# Fitting a minibinder to an HxlR-type helical surface

How does a small protein cover hydrophobic side chains when charged and polar groups lie right beside them? Burying carbon is generally favorable, but taking water from a carboxylate or hydroxyl costs energy unless a new partner replaces it. That is the problem posed by this largely helical site on an HTH hxlR-type domain-containing protein from Pseudomonadota.

Target sequence: MGVIHTLGVYGRLRHADIGRRMHGVTQRMLTRTLKQLERDGLVRRYDLVEMPPRVEYELTEMGTELLIRMIPLWTWVVEKSAEFRLSREEYDSRPVEKNSWQA

Starting minibinder: SSGEEEAREALKQFRLEILGIMLRVVLEVRRKFRERPSPRLLKLLKYALKKLRQMYKNVVEIMGDNGTGSEEEFVAYVKKVMDEVAAEIAEAEN

Predicted complex (target, then binder):
């Protein structure tokens, strides 16, 4: 998820550039994730013939489409958390209910 | 109350962040389309623009009169990009 977002926002990047933009990911975890995403057709690997060899990654069209479809879901989840907080604050600011059982 | 104002401000800032993310994704798809046009990339660009427009509306709605100058400048820039991309899509479909 973090890889897909990073490549979607910044475009084609080297492994080190992806890792630099992600919190709490090790190089080993990043390599494993990139291989899985490539296998699933969400990321494309480019092996450039240079000295030293250079490897870059970018989202495939399917990976980009996935990102665009997931952003509204993530947005909805975060906004529901905000509405929950507002609802709770409104409830907590009410006068104490007097009499649901006292009468 | 101040809690409600703080929560509304946090939601505005979140929507502005999402708008920025969607803008950058649209710009990347546009760049790919310009480099190597294809029907699939055109379709993806149209979809990305549709989603950017939806978030733009959500940001304008919550921002109301309460946007800072820099927020208003950013939103105006997003509008400019949306119009440019719409024009590019229309040209490609001709």
């Amino acid at each position: 998820m973090g890889v897909i977002h990073t490549l979607g926002v910044y475009g084609r990047l080297r492994h080190a550039d992806i890792g630099r933009r992600m919190h709490g990911v090790t190089q080993r975890m990043l390599t494993r994730t990139l291989k899985q995403l490539e296998r699933d057709g969400l990321v494309r690997r480019y092996d450039l013939v240079e000295m030293p060899p250079r490897v870059e990654y970018e989202l495939t069209e399917m990976g980009t489409e996935l990102l665009i479809r997931m952003i509204p879901l993530w947005t909805w989840v975060v906004e529901k958390s905000a509405e929950f907080r507002l609802s709770r604050e409104e409830y907590d600011s009410r006068p104490v209910e007097k009499n649901s059982w006292q009468a | 109350s101040s809690g409600e104002e703080e929560a509304r401000e946090a939601l505005k800032q979140f929507r502005l962040e999402i708008l920025g993310i969607m803008l950058r994704v649209v710009l990347e798809v546009r760049r790919k389309f310009r480099e190597r046009p294809s029907p699939r990339l055109l379709k993806l660009l149209k979809y990305a623009l549709k989603k950017l427009r939806q978030m733009y509306k959500n940001v304008v709605e919550i921002m109301g009169d309460n946007g800072t100058g820099s927020e208003e400048e950013f939103v105006a820039y997003v509008k400019k990009v949306m119009d440019e991309v719409a024009a590019e899509i229309a040209e490609a479909e001709n």

All structures and binding effects here are model predictions, and experiments might show something different. Each variant is compared with the reference, the best design so far, which at first is the starting minibinder. Substitutions always belong to the binder.

## Ile18Val + Leu41Phe

What follows from trimming a side chain on the binder's first helix and enlarging one on its second? Ile18Val + Leu41Phe ranks about level with the reference, which stays. Isoleucine rests against target Trp74, whereas valine only grazes that area. Phenylalanine meets target Glu61 as leucine does, and binder Met55 picks up target Ile71 and Pro72, without net benefit.

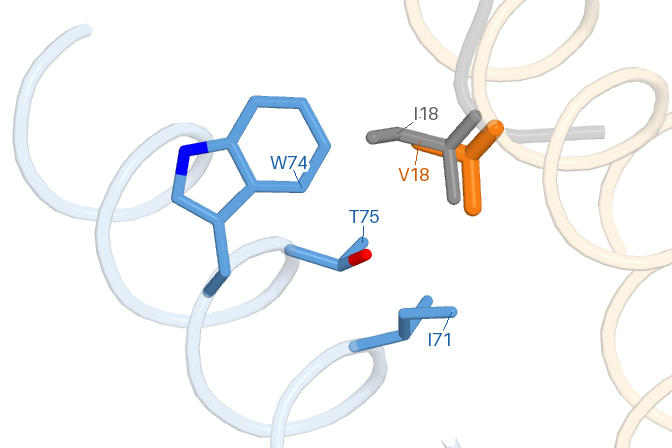
Ile18Val near target Ile71, Trp74 and Thr75, with the old side chain gray, the new one orange and target residues blue. Only one of the repeated predictions is pictured each time, with dashes for its possible hydrogen bonds; the description keeps to bonds found in a majority of the models.

## Arg24Phe + Ser38Met

Can hydrophobic residues replace two polar ones? Arg24Phe + Ser38Met brings a large predicted loss. In the reference, the arginine lies against target Val9, and the loop serine brushes target Glu61. The variant cannot be placed reliably, so contacts cannot say which substitution is responsible.

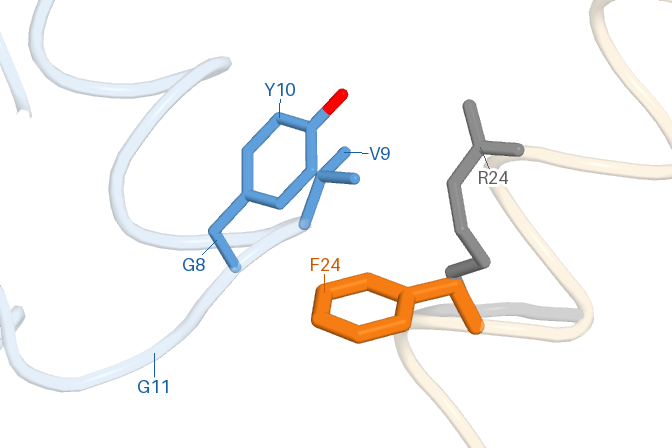
Arg24Phe overlaid on the reference pose, beside target Gly8, Val9, Tyr10 and Gly11.

## Ala7Arg + Met22Phe

What does extra bulk on the first helix do? With Ala7Arg + Met22Phe, predicted affinity is essentially unchanged, and neither substitution is kept. Arginine reaches target Leu86 where alanine has no stable partner, and phenylalanine extends methionine's contact with target Ile71 to Ile68 and Pro72. Perhaps offsetting this, binder Arg40 loses its salt bridge to target Glu61, and binder Lys51 leaves target Ile68.

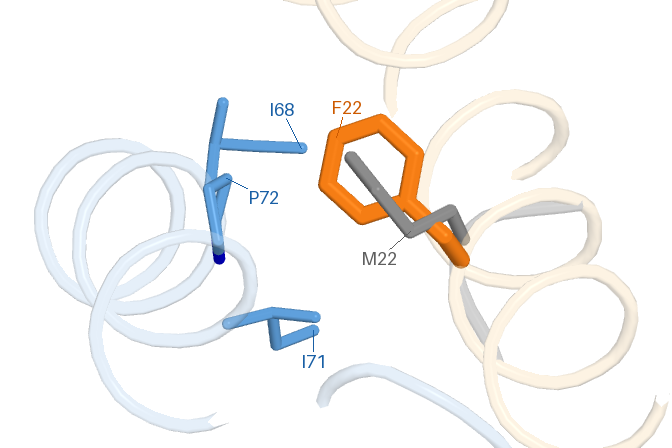
Met22Phe with target Ile68, Ile71 and Pro72.

## Ile18Arg

How does a long, charged side chain fare at position 18? Ile18Arg ranks higher and becomes the reference. It trades isoleucine's contact with target Trp74 for contact and a hydrogen bond with Thr75, whose hydroxyl plausibly suits a polar partner.

Changes elsewhere may contribute. Binder Met22 and Ala48 now touch target Ile68, binder Tyr47 hydrogen-bonds to target Arg69, and binder Glu28 no longer sits near the like charge of target Glu58.

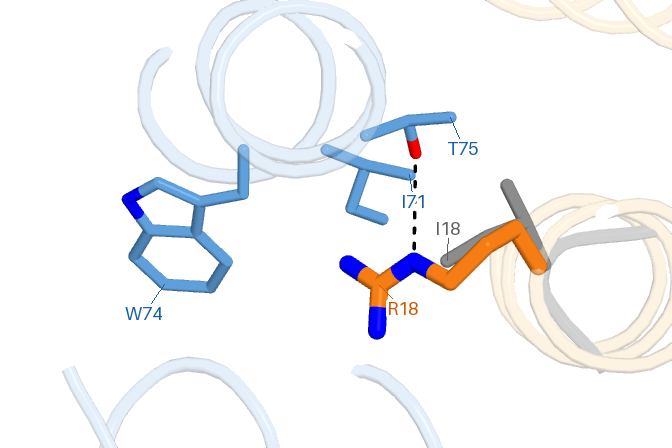
Ile18Arg with target Ile71, Trp74 and Thr75.

## Leu44Arg

Does arginine suit position 44, which faces target glutamates? Predicted affinity falls steeply with Leu44Arg. Leucine nestles against target Glu61, Thr64 and Glu65, while the variant yields no trustworthy complex. One inference is that fit matters more here than complementary charge, since glutamates also offer carbon atoms to lean on.

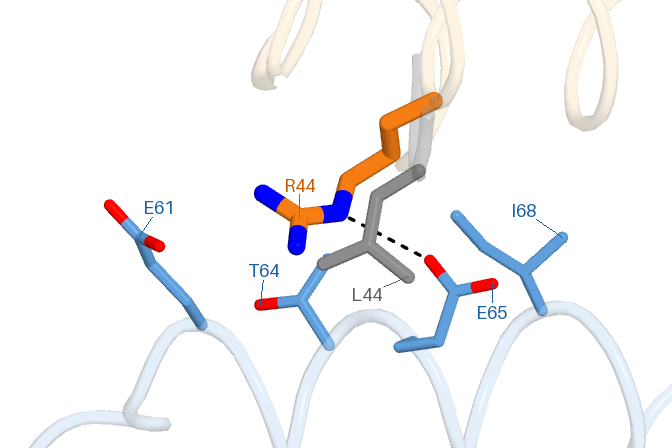
Leu44Arg with target Glu61, Thr64, Glu65 and Ile68.

## Lys32Arg + Tyr47Met

What if lysine becomes arginine while a tyrosine gives up its ring? Lys32Arg + Tyr47Met gives a predicted gain, and both join Ile18Arg in the reference. Lysine only skims the target, but arginine forms a salt bridge with target Glu58 and hydrogen bonds to Thr64 and the Leu59 backbone, despite nearing the target's positive Arg44. Its broad guanidinium group can serve several acceptors at once.

Methionine keeps tyrosine's contacts with target Ile68 and Arg69 and adds Glu65, but gives up the hydrogen bond to Arg69. The arginine network is an attractive explanation, though the gain belongs to the pair.

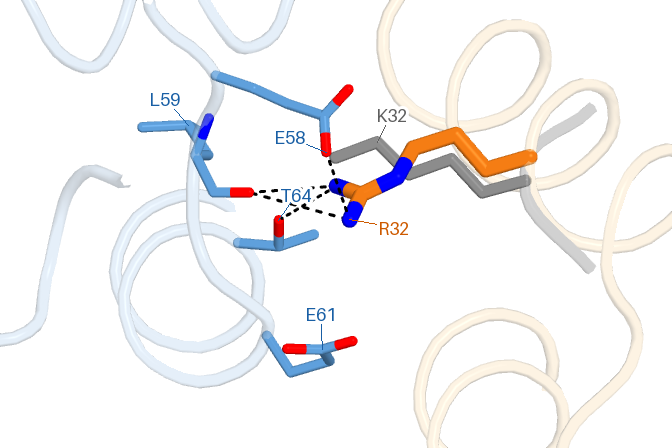
Lys32Arg with target Glu58, Leu59, Glu61 and Thr64.

## Phe14His + Met47Phe

How do a polar ring at 14 and a nonpolar ring at 47 compare? Phe14His + Met47Phe ranks far lower. Histidine keeps target Thr75 and Val78 but loses Glu79, while position 47 loses target Glu65. Binder Arg18 also parts from target Thr75, and binder Arg32 loses its hydrogen bond to target Thr64, so the cost may be spread across the interface.

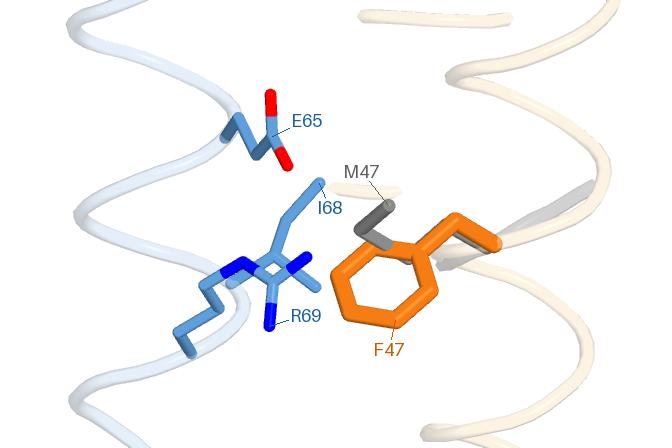
Met47Phe with target Glu65, Ile68 and Arg69.

## Arg32His

Can histidine do arginine's job at position 32? The predicted effect of Arg32His is strongly negative. No dependable binding arrangement emerges, but histidine is shorter and mostly neutral, so it probably cannot reproduce arginine's links to target Glu58, Leu59 and Thr64.

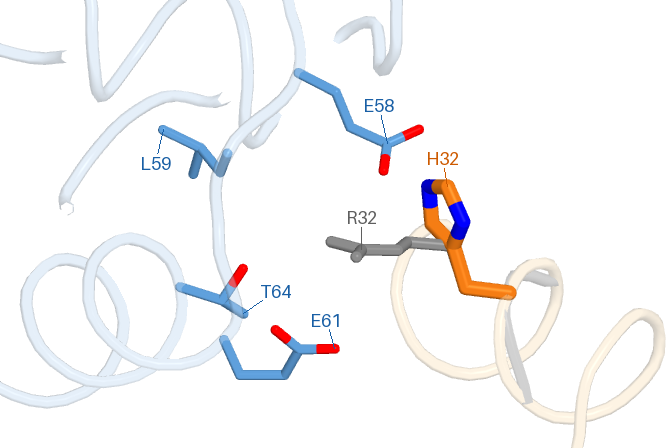
Arg32His overlaid on the reference pose, beside target Glu58, Leu59, Glu61 and Thr64.

## Ala48Leu

What comes of more hydrophobic surface at position 48? Ala48Leu produces a large predicted loss. Alanine's methyl group already touches target Ile68, so leucine may crowd the helices apart. That remains an inference, because the variant's placement is uncertain.

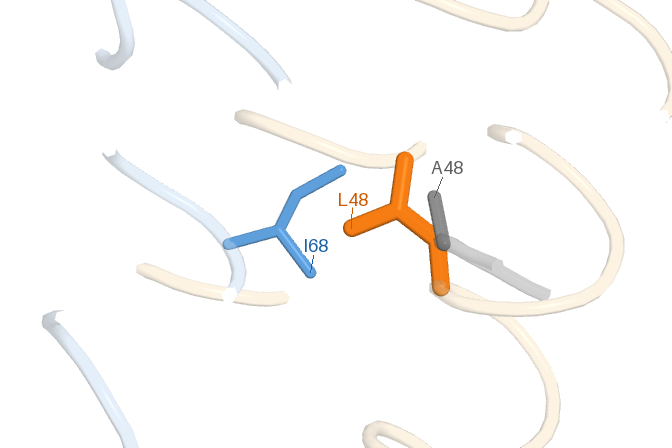
Ala48Leu with target Ile68.

## Glu28Gln

Does the charge at position 28 matter? Glu28Gln leaves predicted affinity about where it is, and the reference stands. Contact moves from target Gly11 to Val9. The glutamate is already clear of target Glu58, so there may be little repulsion left to relieve.

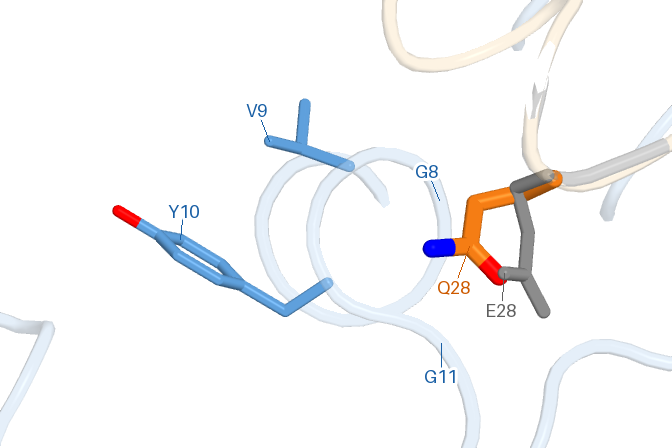
Glu28Gln with target Gly8, Val9, Tyr10 and Gly11.

## Arg18Phe + Arg40Asn

What happens when two arginines become neutral residues? Arg18Phe + Arg40Asn ranks lower. Phenylalanine touches target Trp74, Thr75 and Val78 but cannot make arginine's hydrogen bond, and binder Phe14 loses target Thr75 and Glu79. Asparagine keeps the contact with target Glu61 and adds a hydrogen bond. The neighboring rings may compete for space, although neither substitution is tested alone.

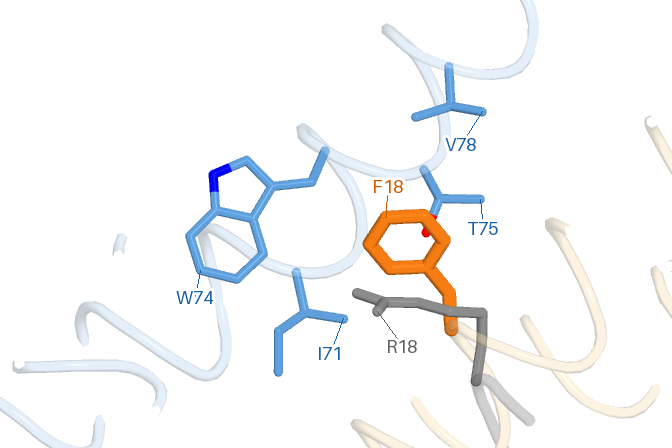
Arg18Phe with target Ile71, Trp74, Thr75 and Val78.

## Leu11Gly

How much does a leucine at the interface's edge contribute? With Leu11Gly, predicted affinity falls sharply. Its contact with target Glu79 disappears, as do binder Phe14's contact with that residue and binder Arg18's hydrogen bond to target Thr75. Glycine also favors helices poorly, so it may loosen this whole stretch.

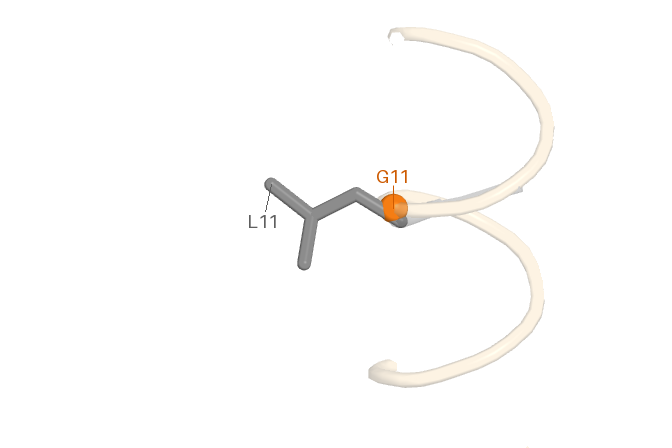
Leu11Gly, with the reference binder overlaid on the variant's pose.

## Phe14Trp

What does a larger aromatic ring do at position 14? The predicted effect of Phe14Trp is negative. Both rings meet target Thr75, Val78 and Glu79, so the contacts do not explain the difference. The indole may simply fit less comfortably.

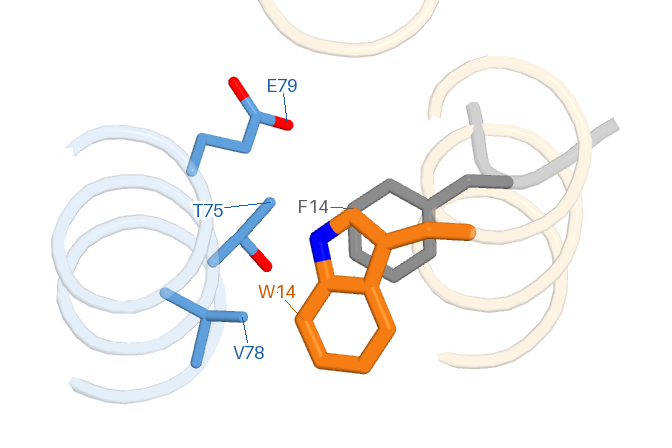
Phe14Trp with target Thr75, Val78 and Glu79.

## Glu28Thr

How does a short hydroxyl side chain fare at position 28? Glu28Thr ranks about the same and is not carried forward. A hydrogen bond to the backbone of target Val9 replaces the contact with Gly11, while binder Val25 loses target Leu67. A new hydrogen bond may do little more than replace one to water.

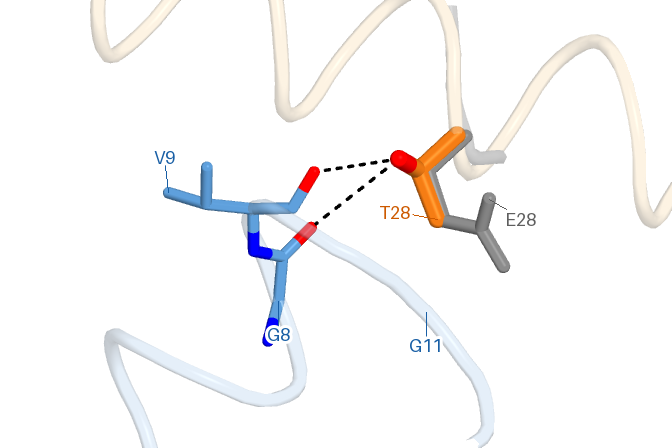
Glu28Thr with target Gly8, Val9 and Gly11.

## Val25Met + Leu44Asn

What if one central side chain lengthens while another turns polar? Val25Met + Leu44Asn gives a large predicted loss. Methionine adds target Gly8, Thr64, Ile68 and Ile71 to valine's contact with Leu67. Asparagine stays near leucine's partners and hydrogen-bonds to the backbone of target Glu61. These richer contacts do not explain the result; crowding by methionine or the cost of burying an amide might.

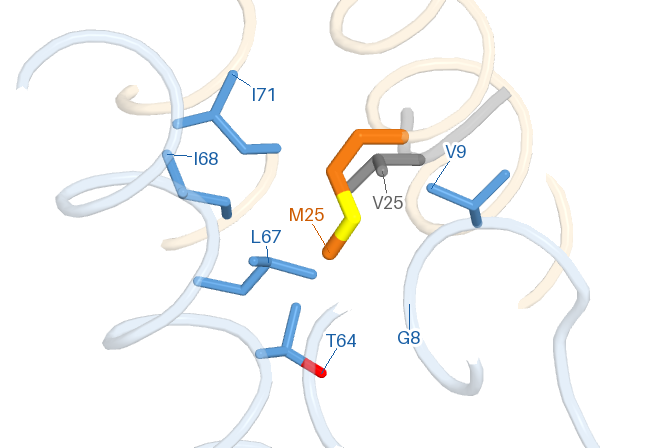
Val25Met with target Gly8, Thr64, Leu67, Ile68 and Ile71.

## Phe14His + Arg24Gln

How does histidine at 14 behave alongside glutamine at 24? Phe14His + Arg24Gln ranks far lower. The binder shifts, and neither new residue holds a lasting contact, whereas phenylalanine meets target Thr75, Val78 and Glu79, and arginine meets target Val9 and Tyr10. Both Phe14His variants detach binder Arg18 from target Thr75, which casts suspicion on histidine without isolating it.

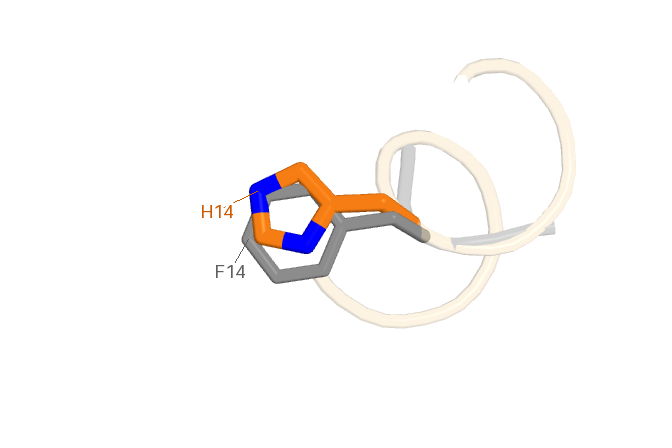
Phe14His, with the reference binder overlaid on the variant's pose.

## Ile18Arg + Lys32Arg + Tyr47Met

The best design overall carries these three substitutions. It ranks far higher than the start, and its interface is predicted with confidence.

Final sequence: SSGEEEAREALKQFRLERLGIMLRVVLEVRRRFRERPSPRLLKLLKMALKKLRQMYKNVVEIMGDNGTGSEEEFVAYVKKVMDEVAAEIAEAEN

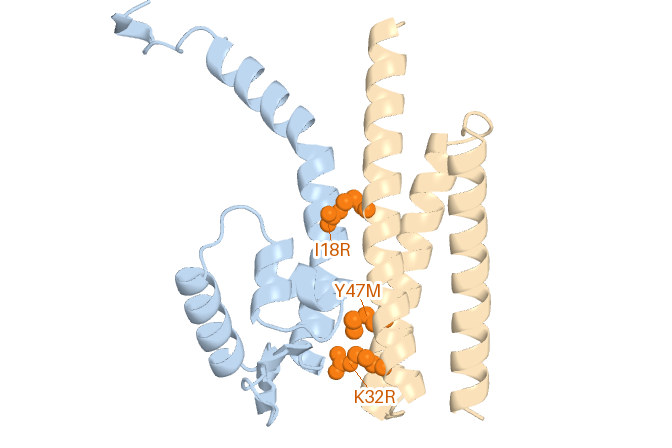
The whole final complex, with the target pale blue, the binder pale orange and side chains that differ from the start as orange spheres.

What, then, does this target want? The predictions favor a hydrophobic center flanked by arginines. Binder Arg18 hydrogen-bonds to target Thr75, while binder Arg32 engages target Glu58, Leu59 and Thr64. Between them, binder Ile21, Met22, Val25, Leu44, Met47 and Ala48 cover the area around target Leu67, Ile68 and Ile71. Leucine is preferred at 44 and a small side chain at 48, while methionine at 47 is supported only as part of a pair.

Near target Glu79, the predictions favor keeping binder Leu11 and Phe14, beside the salt bridge from binder Arg15. Binder Arg24 seems worth retaining, though its replacements appear only in pairs. Position 28 tolerates glutamate, glutamine or threonine.

They disfavor glycine at binder position 11, tryptophan and probably histidine at 14, histidine at 32, arginine at 44 and leucine at 48. Extra contacts alone do not reliably raise predicted affinity; size and polarity appear to need matching to each patch of the target.